Q: What is the target, and what does the binder start as?

A: The target is a methyltransferase type 11 domain-containing protein from Bradyrhizobium, possibly just one domain of it.

Target sequence: MDADTVHTEALAPTFSSAIADAHNYMDWIVGTFRSYLGRNVLEVGIGHGSYYEYLSKRGGYRGVDIDPANVEGSRARYPGGDFELADICSEEFRSRFGPGKVDTVVCCNVIEHIEDDNRAVANLANALVSGGHLLILVPALQQLYGELDRLAGHYRRYDKEMMLKACNGAPIEILELRYFNSIGGLAWWVNRFARHQSLDAAAVNAQIRIFDKYILPISRLVDPVTRGFFGQSLICVATRK

Starting minibinder, 69 residues: SEDEELFEEFLTLALNAAIISYAINNGISKADLAKMLNAASSPSEEELEIARRLLRPLFPVYKELKEAD

Computed backbone of the complex, before any changes:
Amino acid sequence: MDADTVHTEALAPTFSSAIADAHNYMDWIVGTFRSYLGRNVLEVGIGHGSYYEYLSKRGGYRGVDIDPANVEGSRARYPGGDFELADICSEEFRSRFGPGKVDTVVCCNVIEHIEDDNRAVANLANALVSGGHLLILVPALQQLYGELDRLAGHYRRYDKEMMLKACNGAPIEILELRYFNSIGGLAWWVNRFARHQSLDAAAVNAQIRIFDKYILPISRLVDPVTRGFFGQSLICVATRK
Amino acid sequence: SEDEELFEEFLTLALNAAIISYAINNGISKADLAKMLNAASSPSEEELEIARRLLRPLFPVYKELKEAD
């Protein structure tokens, strides 16, 4: 192991290295998509690059984000990766990333931020080869919409009907539509804000690791019972016609 | 009792799960997550009782995970 790599991560980032250390949660999400991942993956909404190591080992990877800071940060963190600035609703995105450029599109926590989510889905579908897969994860259940969603800039949370409407008119067929993370959903339903006391940055790191170690495995255990009707997130798997 | 204290710990951590998983999903900074957790209002007593009832059957799994440490 290269000591320089460890030194850089331990000292440099003021941002969320502990959030990146939620490996069990990331493994669970990727696990739901794994059988649909092809060799040429476009990731939309790269954020801090948390999915890069999971998605890039399959052949080809391209990541896009509308926020230049996310693109620059991901390039710095993963210099070998292809990270590009793009607005998925733009004609530039549609022409540059389509038609039929990739066999997989991964779109986690993006379209809830887009007012015209139908246009976004159509452009993502256009990027796919015939038989390729569109993999979407979004916040679930409009009944749970609240202050945290407003602060995040979410136009909506999705139920199955809303996802069907978002996909309407695009050349795709939905293969799976299911809820995800039942304890997260329960917690959101009970209280959109936690009962926790004052926390500093170090305590936040501990909370993330405790969540990933102790709560997530329990949520994952319950998920097969609840995934038909309830969860914090909705997963949609679609195939390009 | 020790079990009731441990269950209340489990309840608190489970209720934090919504904000933490939201922060992970949306790339929220540690500083912003701290603000959200610090600004959170308490749930109603009715919401707490519902949460306790739904989480009680899962407590043995939490207990086993803690003891495996």

Every structure and outcome here is a computed prediction, with nothing measured in an assay.

Q: How does the binder sit?

A: It has three helices. The first lays F10, A17 and I20 against the target's I215, F211 and I208, and hydrogen-bonds to target Q207 and Q232. The second rests on target V204 and L199. The third covers a greasy stretch including target L186, Y214 and I218.

Q: Round 1 is A14->K. This first-helix alanine only grazes target I183, A187 and I215. What happens?

A: Computed binding goes down, and the swap is dropped. No reliable pose emerges, but a long, charged side chain probably suits those nonpolar neighbours badly.

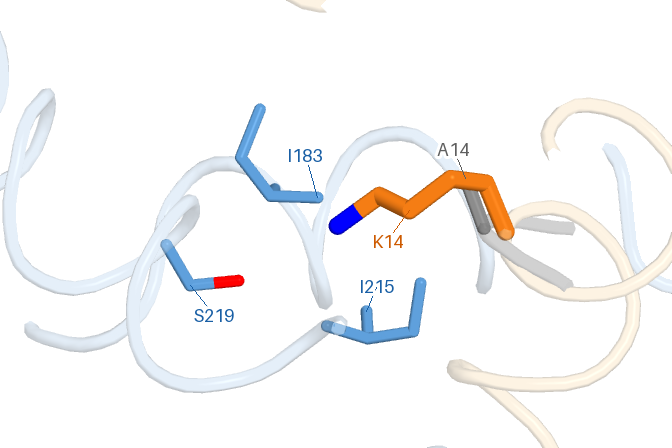
A14->K near target I183, I215 and S219, with the old side chain gray, the new one orange and target residues blue. Only one of the repeated predictions is pictured each time, with dashes for its possible hydrogen bonds; the discussion ignores those that don't recur across predictions.

Q: Round 2 tries L11->F, at a first-helix leucine with no lasting target contact.

A: Predicted binding is essentially unchanged, so leucine stays. The ring finds no steady partner either.

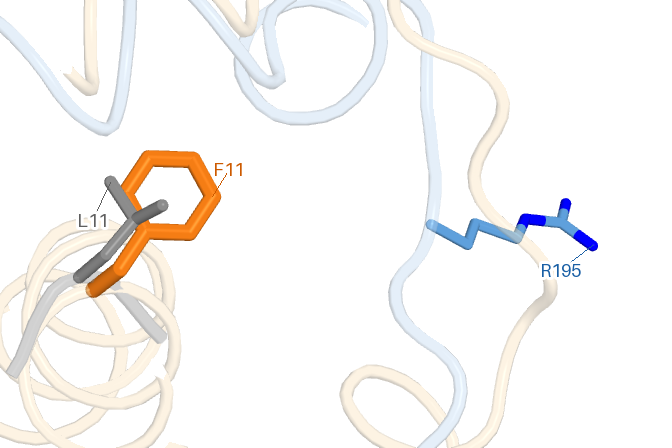
L11->F with target R195.

Q: What about round 3, L13->M/K66->P? L13 lies against target I210 and I215, and third-helix K66 against target Y214.

A: The pair is predicted to weaken binding and is discarded. Its placement is uncertain. Proline may disrupt the helix end, though neither swap can be blamed individually.

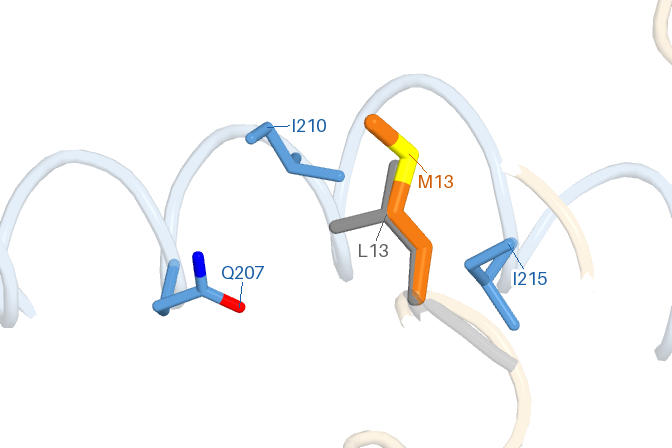
L13->M beside target Q207, I210 and I215.

Q: Round 4 brings S41->P/S42->E in a loop. S41 brushes target N191 and F193, and S42 brushes target R195.

A: This is a better predicted binder and becomes the running best. P41 touches lightly and E42 has no steady contact, but binder E47 gains a salt bridge to target R192. The loop may settle differently; the credit cannot be divided.

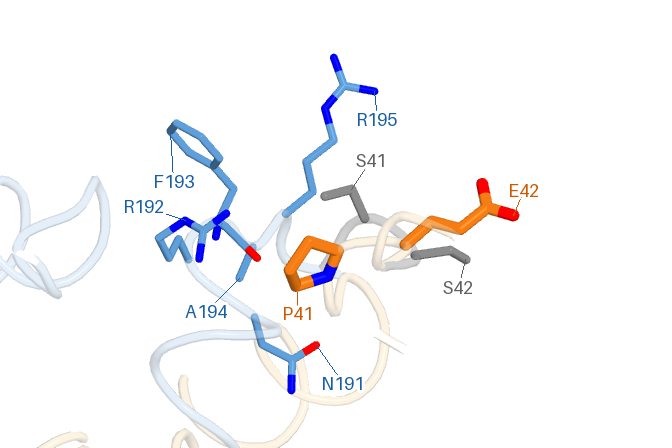
S41->P/S42->E near target N191, R192, F193 and R195.

Q: Round 5 applies A14->K to this version, where alanine still sits loosely by target I183, A187 and I215.

A: It scores far below the running best and is rejected. Again the pose is unreliable, consistent with a site too tight or oily for lysine.

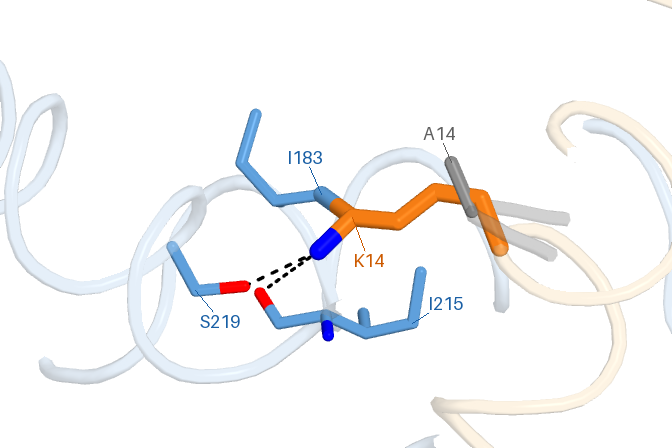
A14->K near target I183, I215 and S219.

Q: And round 6, L13->H, at the leucine against target I210 and I215?

A: Computed binding goes up, and histidine is kept. It touches the same two isoleucines, while binder I24 regains contact with target F211 and a couple of other contacts vanish. These shifts do not clearly explain the gain.

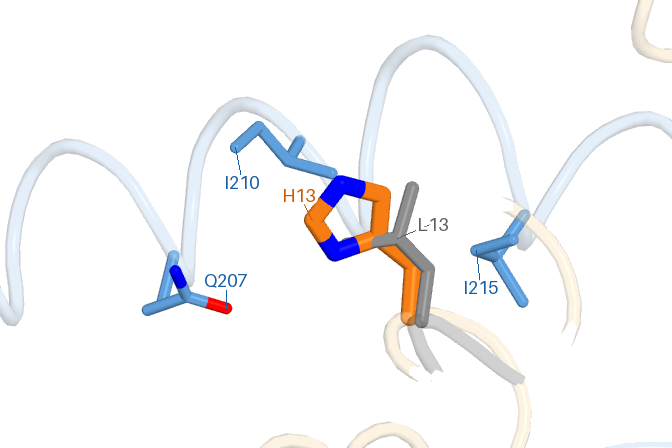
L13->H beside target Q207, I210 and I215.

Q: Round 7 combines Y22->F/E47->K. First-helix Y22 rests on target A152 and W188; third-helix E47 now just skims target W189 and V190.

A: The predicted effect is positive, and both carry forward. F22 adds target L148, while K47 lies against W189 and V190 and hydrogen-bonds to the W189 backbone. A ring without its hydroxyl may suit the nonpolar patch, and lysine offers reach and a hydrogen-bond donor. Either could be responsible.

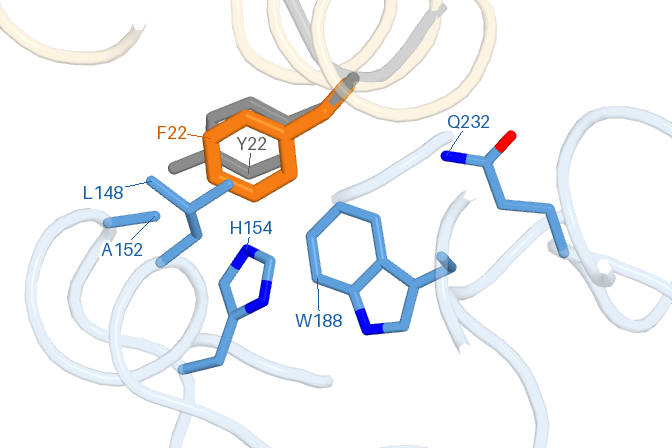
Y22->F among target L148, A152, H154 and W188.

Q: Round 8 is N25->D. This first-helix asparagine contacts and hydrogen-bonds to target Y25 and N109.

A: It scores level with the running best and is not adopted. Aspartate, similar in shape, preserves those contacts.

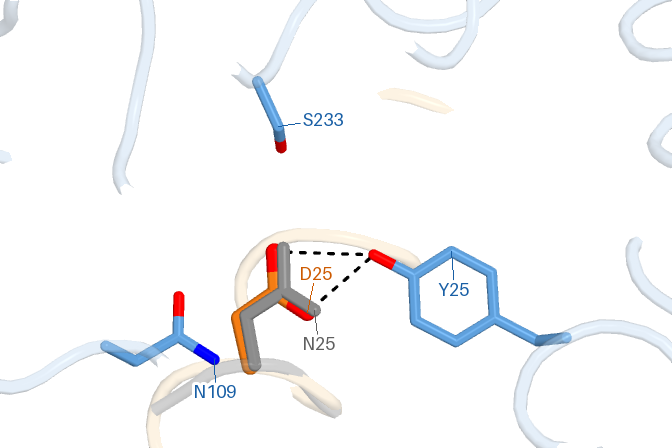
N25->D beside target Y25, N109 and S233.

Q: How does round 9, F22->G/E42->R, fare? F22 presses on target L148, A152 and W188, while loop residue E42 grazes target F193 and R195.

A: It is a poorer predicted binder, so neither stays. G22 hardly reaches target W188 and Q232, and R42 remains peripheral. Losing the ring's packing is the likelier cause, though the swaps come together.

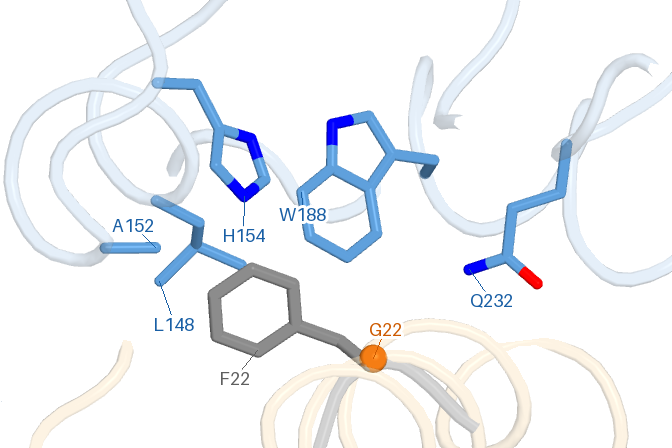
F22->G among target L148, A152, H154 and W188.

Q: Round 10 makes G27->R, at a loop glycine whose backbone hydrogen-bonds to target H48.

A: Computed binding holds steady, and glycine remains. Arginine lies along target G47 and H48 and bonds to the target G45 backbone, apparently an even trade.

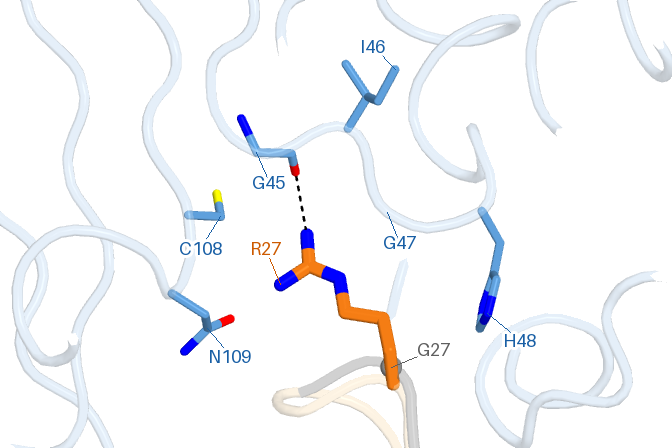
G27->R near target G45, G47 and H48.

Q: Round 11 is A18->G in the first helix. Alanine touches target A187 and W188, and its backbone bonds to target Q232.

A: The swap is predicted to strengthen binding and joins the running best. Glycine keeps the backbone bond but gives up the packing. Removing the methyl might ease a tight fit, although the contacts alone do not account for the gain.

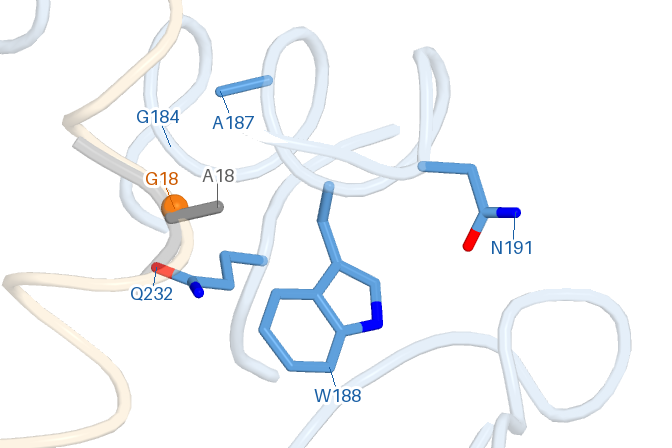
A18->G beside target A187, W188 and Q232.

Q: Round 12 reverts one position with P41->S. The loop proline only brushes target R192.

A: The predicted effect is neutral, and proline stays. Serine makes similarly faint contact, so proline seems inessential at this stage.

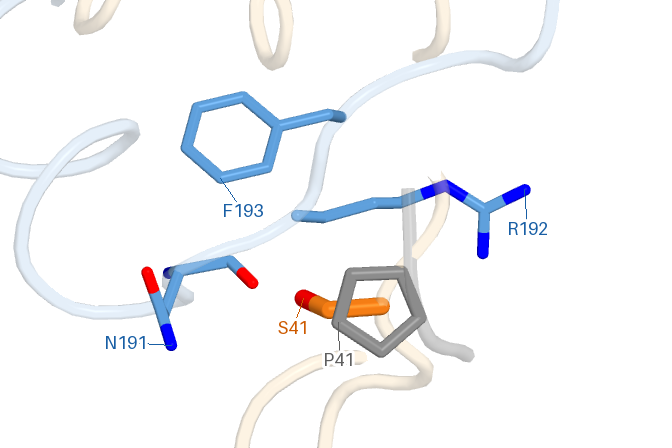
P41->S near target N191, R192 and F193.

Q: What of round 13, K47->P/L65->V, both in the third helix? K47 holds target W189 and V190; L65 covers target Y214, P217 and I218.

A: The pair scores below the running best and is set aside. P47 touches target W189 and F193 but loses the hydrogen bond, and the shorter V65 reaches only Y214. Either loss could matter, as could helix strain from proline.

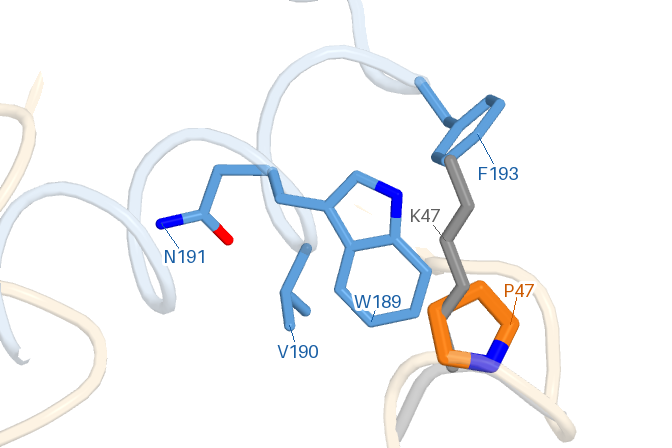
K47->P beside target W189, V190 and F193.

Q: Round 14 tries I19->Q, where the first-helix isoleucine leans on target F193.

A: Predicted binding barely moves, and isoleucine is retained. Glutamine only skims target L148 and W188, suggesting that the F193 contact is dispensable.

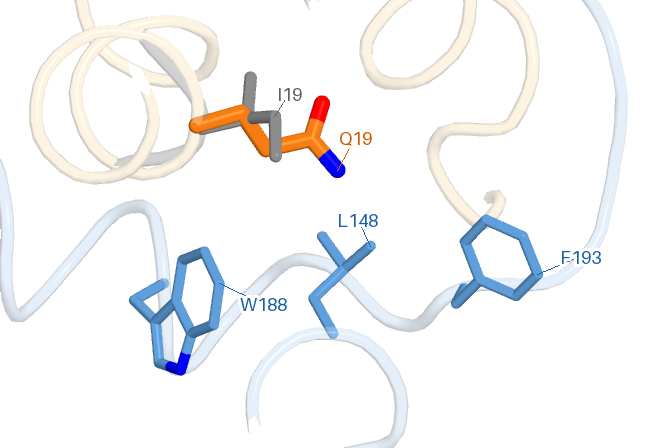
I19->Q near target L148, W188 and F193.

Q: Round 15 is L37->F, at a second-helix leucine resting on target L199.

A: It is an equally good predicted binder and is not kept. The ring adds target H196, but binder N38 loses its packing against L199, perhaps cancelling any benefit.

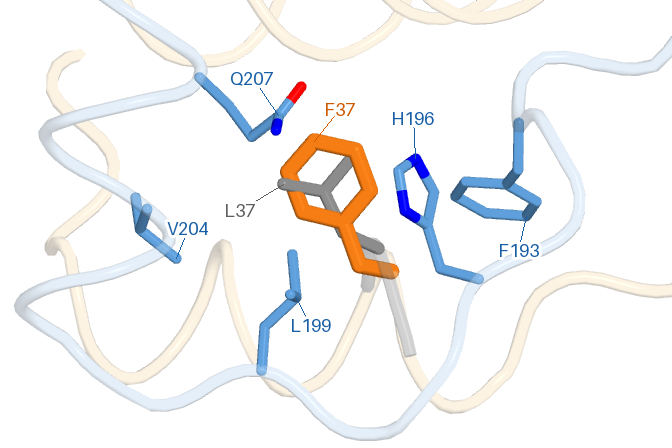
L37->F beside target H196 and L199.

Q: Round 16 pairs S21->H/N38->F. First-helix S21 touches target Y25 and F211 and bonds to target Q232. Second-helix N38 touches target S198 and L199, bonding to the latter's backbone.

A: Computed binding stays about the same, so both are left out. H21 bonds to target N181, Q232 and S233 but leaves F211. F38 meets target H196, Q197 and L199 without the hydrogen bond. Gains and losses may balance.

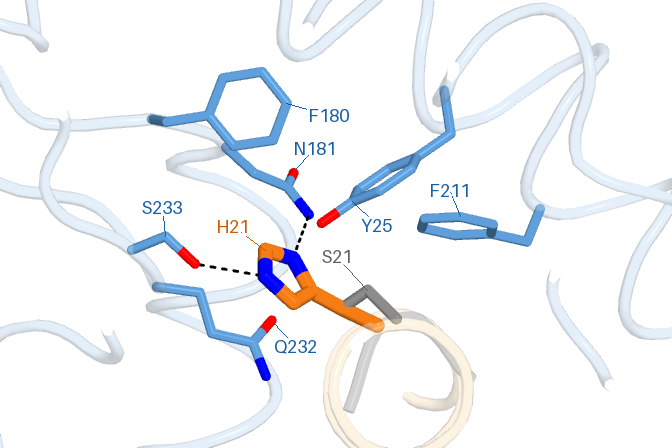
S21->H among target Y25, N181, F211, Q232 and S233.

Q: Round 17 is E42->R/L54->V. E42 now forms a salt bridge with target R195, and third-helix L54 touches target L186.

A: There is no clear predicted effect, and the running best stands. V54 still reaches L186, while R42 loses the bridge, which therefore seems to contribute little. This also points toward F22->G as the cause in round 9.

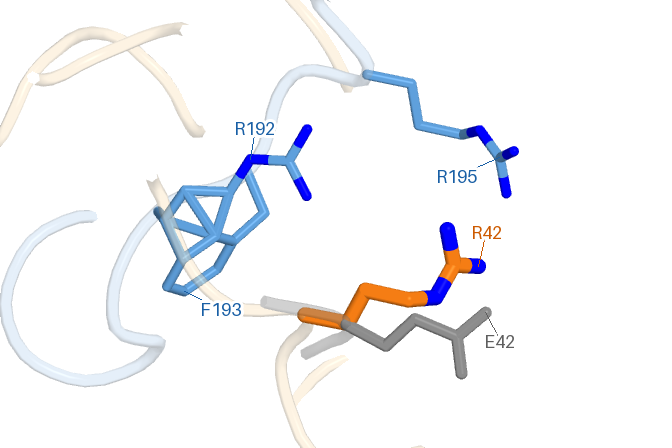
E42->R near target R192, F193 and R195.

Q: And round 18, N38->S/L58->M? N38 holds target S198 and L199, and third-helix L58 sits on target I218 and V222.

A: It scores on a par with the running best and is not taken up. Serine retains only faint contacts, while methionine keeps both partners and adds target I183. Both swaps may be tolerated, or they may offset each other.

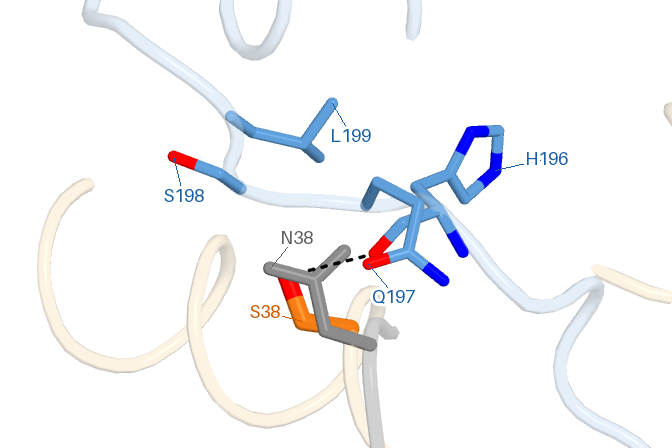
N38->S near target H196, Q197, S198 and L199.

Q: Which design is best overall?

A: The one from round 11, carrying L13->H/A18->G/Y22->F/S41->P/S42->E/E47->K. It is a far better predicted binder than the start, with a confidently modelled interface.

Final sequence: SEDEELFEEFLTHALNAGIISFAINNGISKADLAKMLNAAPEPSEEKLEIARRLLRPLFPVYKELKEAD

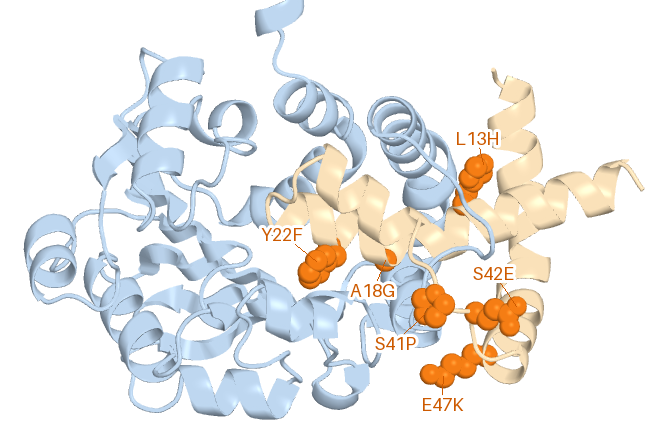
The final complex, with the target pale blue, the binder pale orange and side chains that differ from the start as orange spheres.

Q: So what does this target want from a binder?

A: The predictions favor broad nonpolar coverage. Binder F10, A17, I20 and I24 meet the surface around target F211 and I215, while L58, V61, Y62 and L65 cover the stretch from target Y214 to V222. Binder N16, S21, N25 and K30 supply hydrogen bonds. Many of these positions are never varied, so their roles rest on the modelled structure.

Among the swapped sites, the predictions favor histidine at binder position 13, alanine over lysine at 14 and glycine at 18. They also favor, as a pair, phenylalanine at 22 against target L148, A152 and W188, and lysine at 47 reaching the target W189 backbone. Binder positions 11, 19, 27, 37 and 41 look tolerant, and extra contacts alone promise no gain.

The clearest thing to avoid is lysine at 14. On evidence from paired swaps only, the predictions also disfavor removing the ring at 22, shortening L65 and putting proline in the third helix.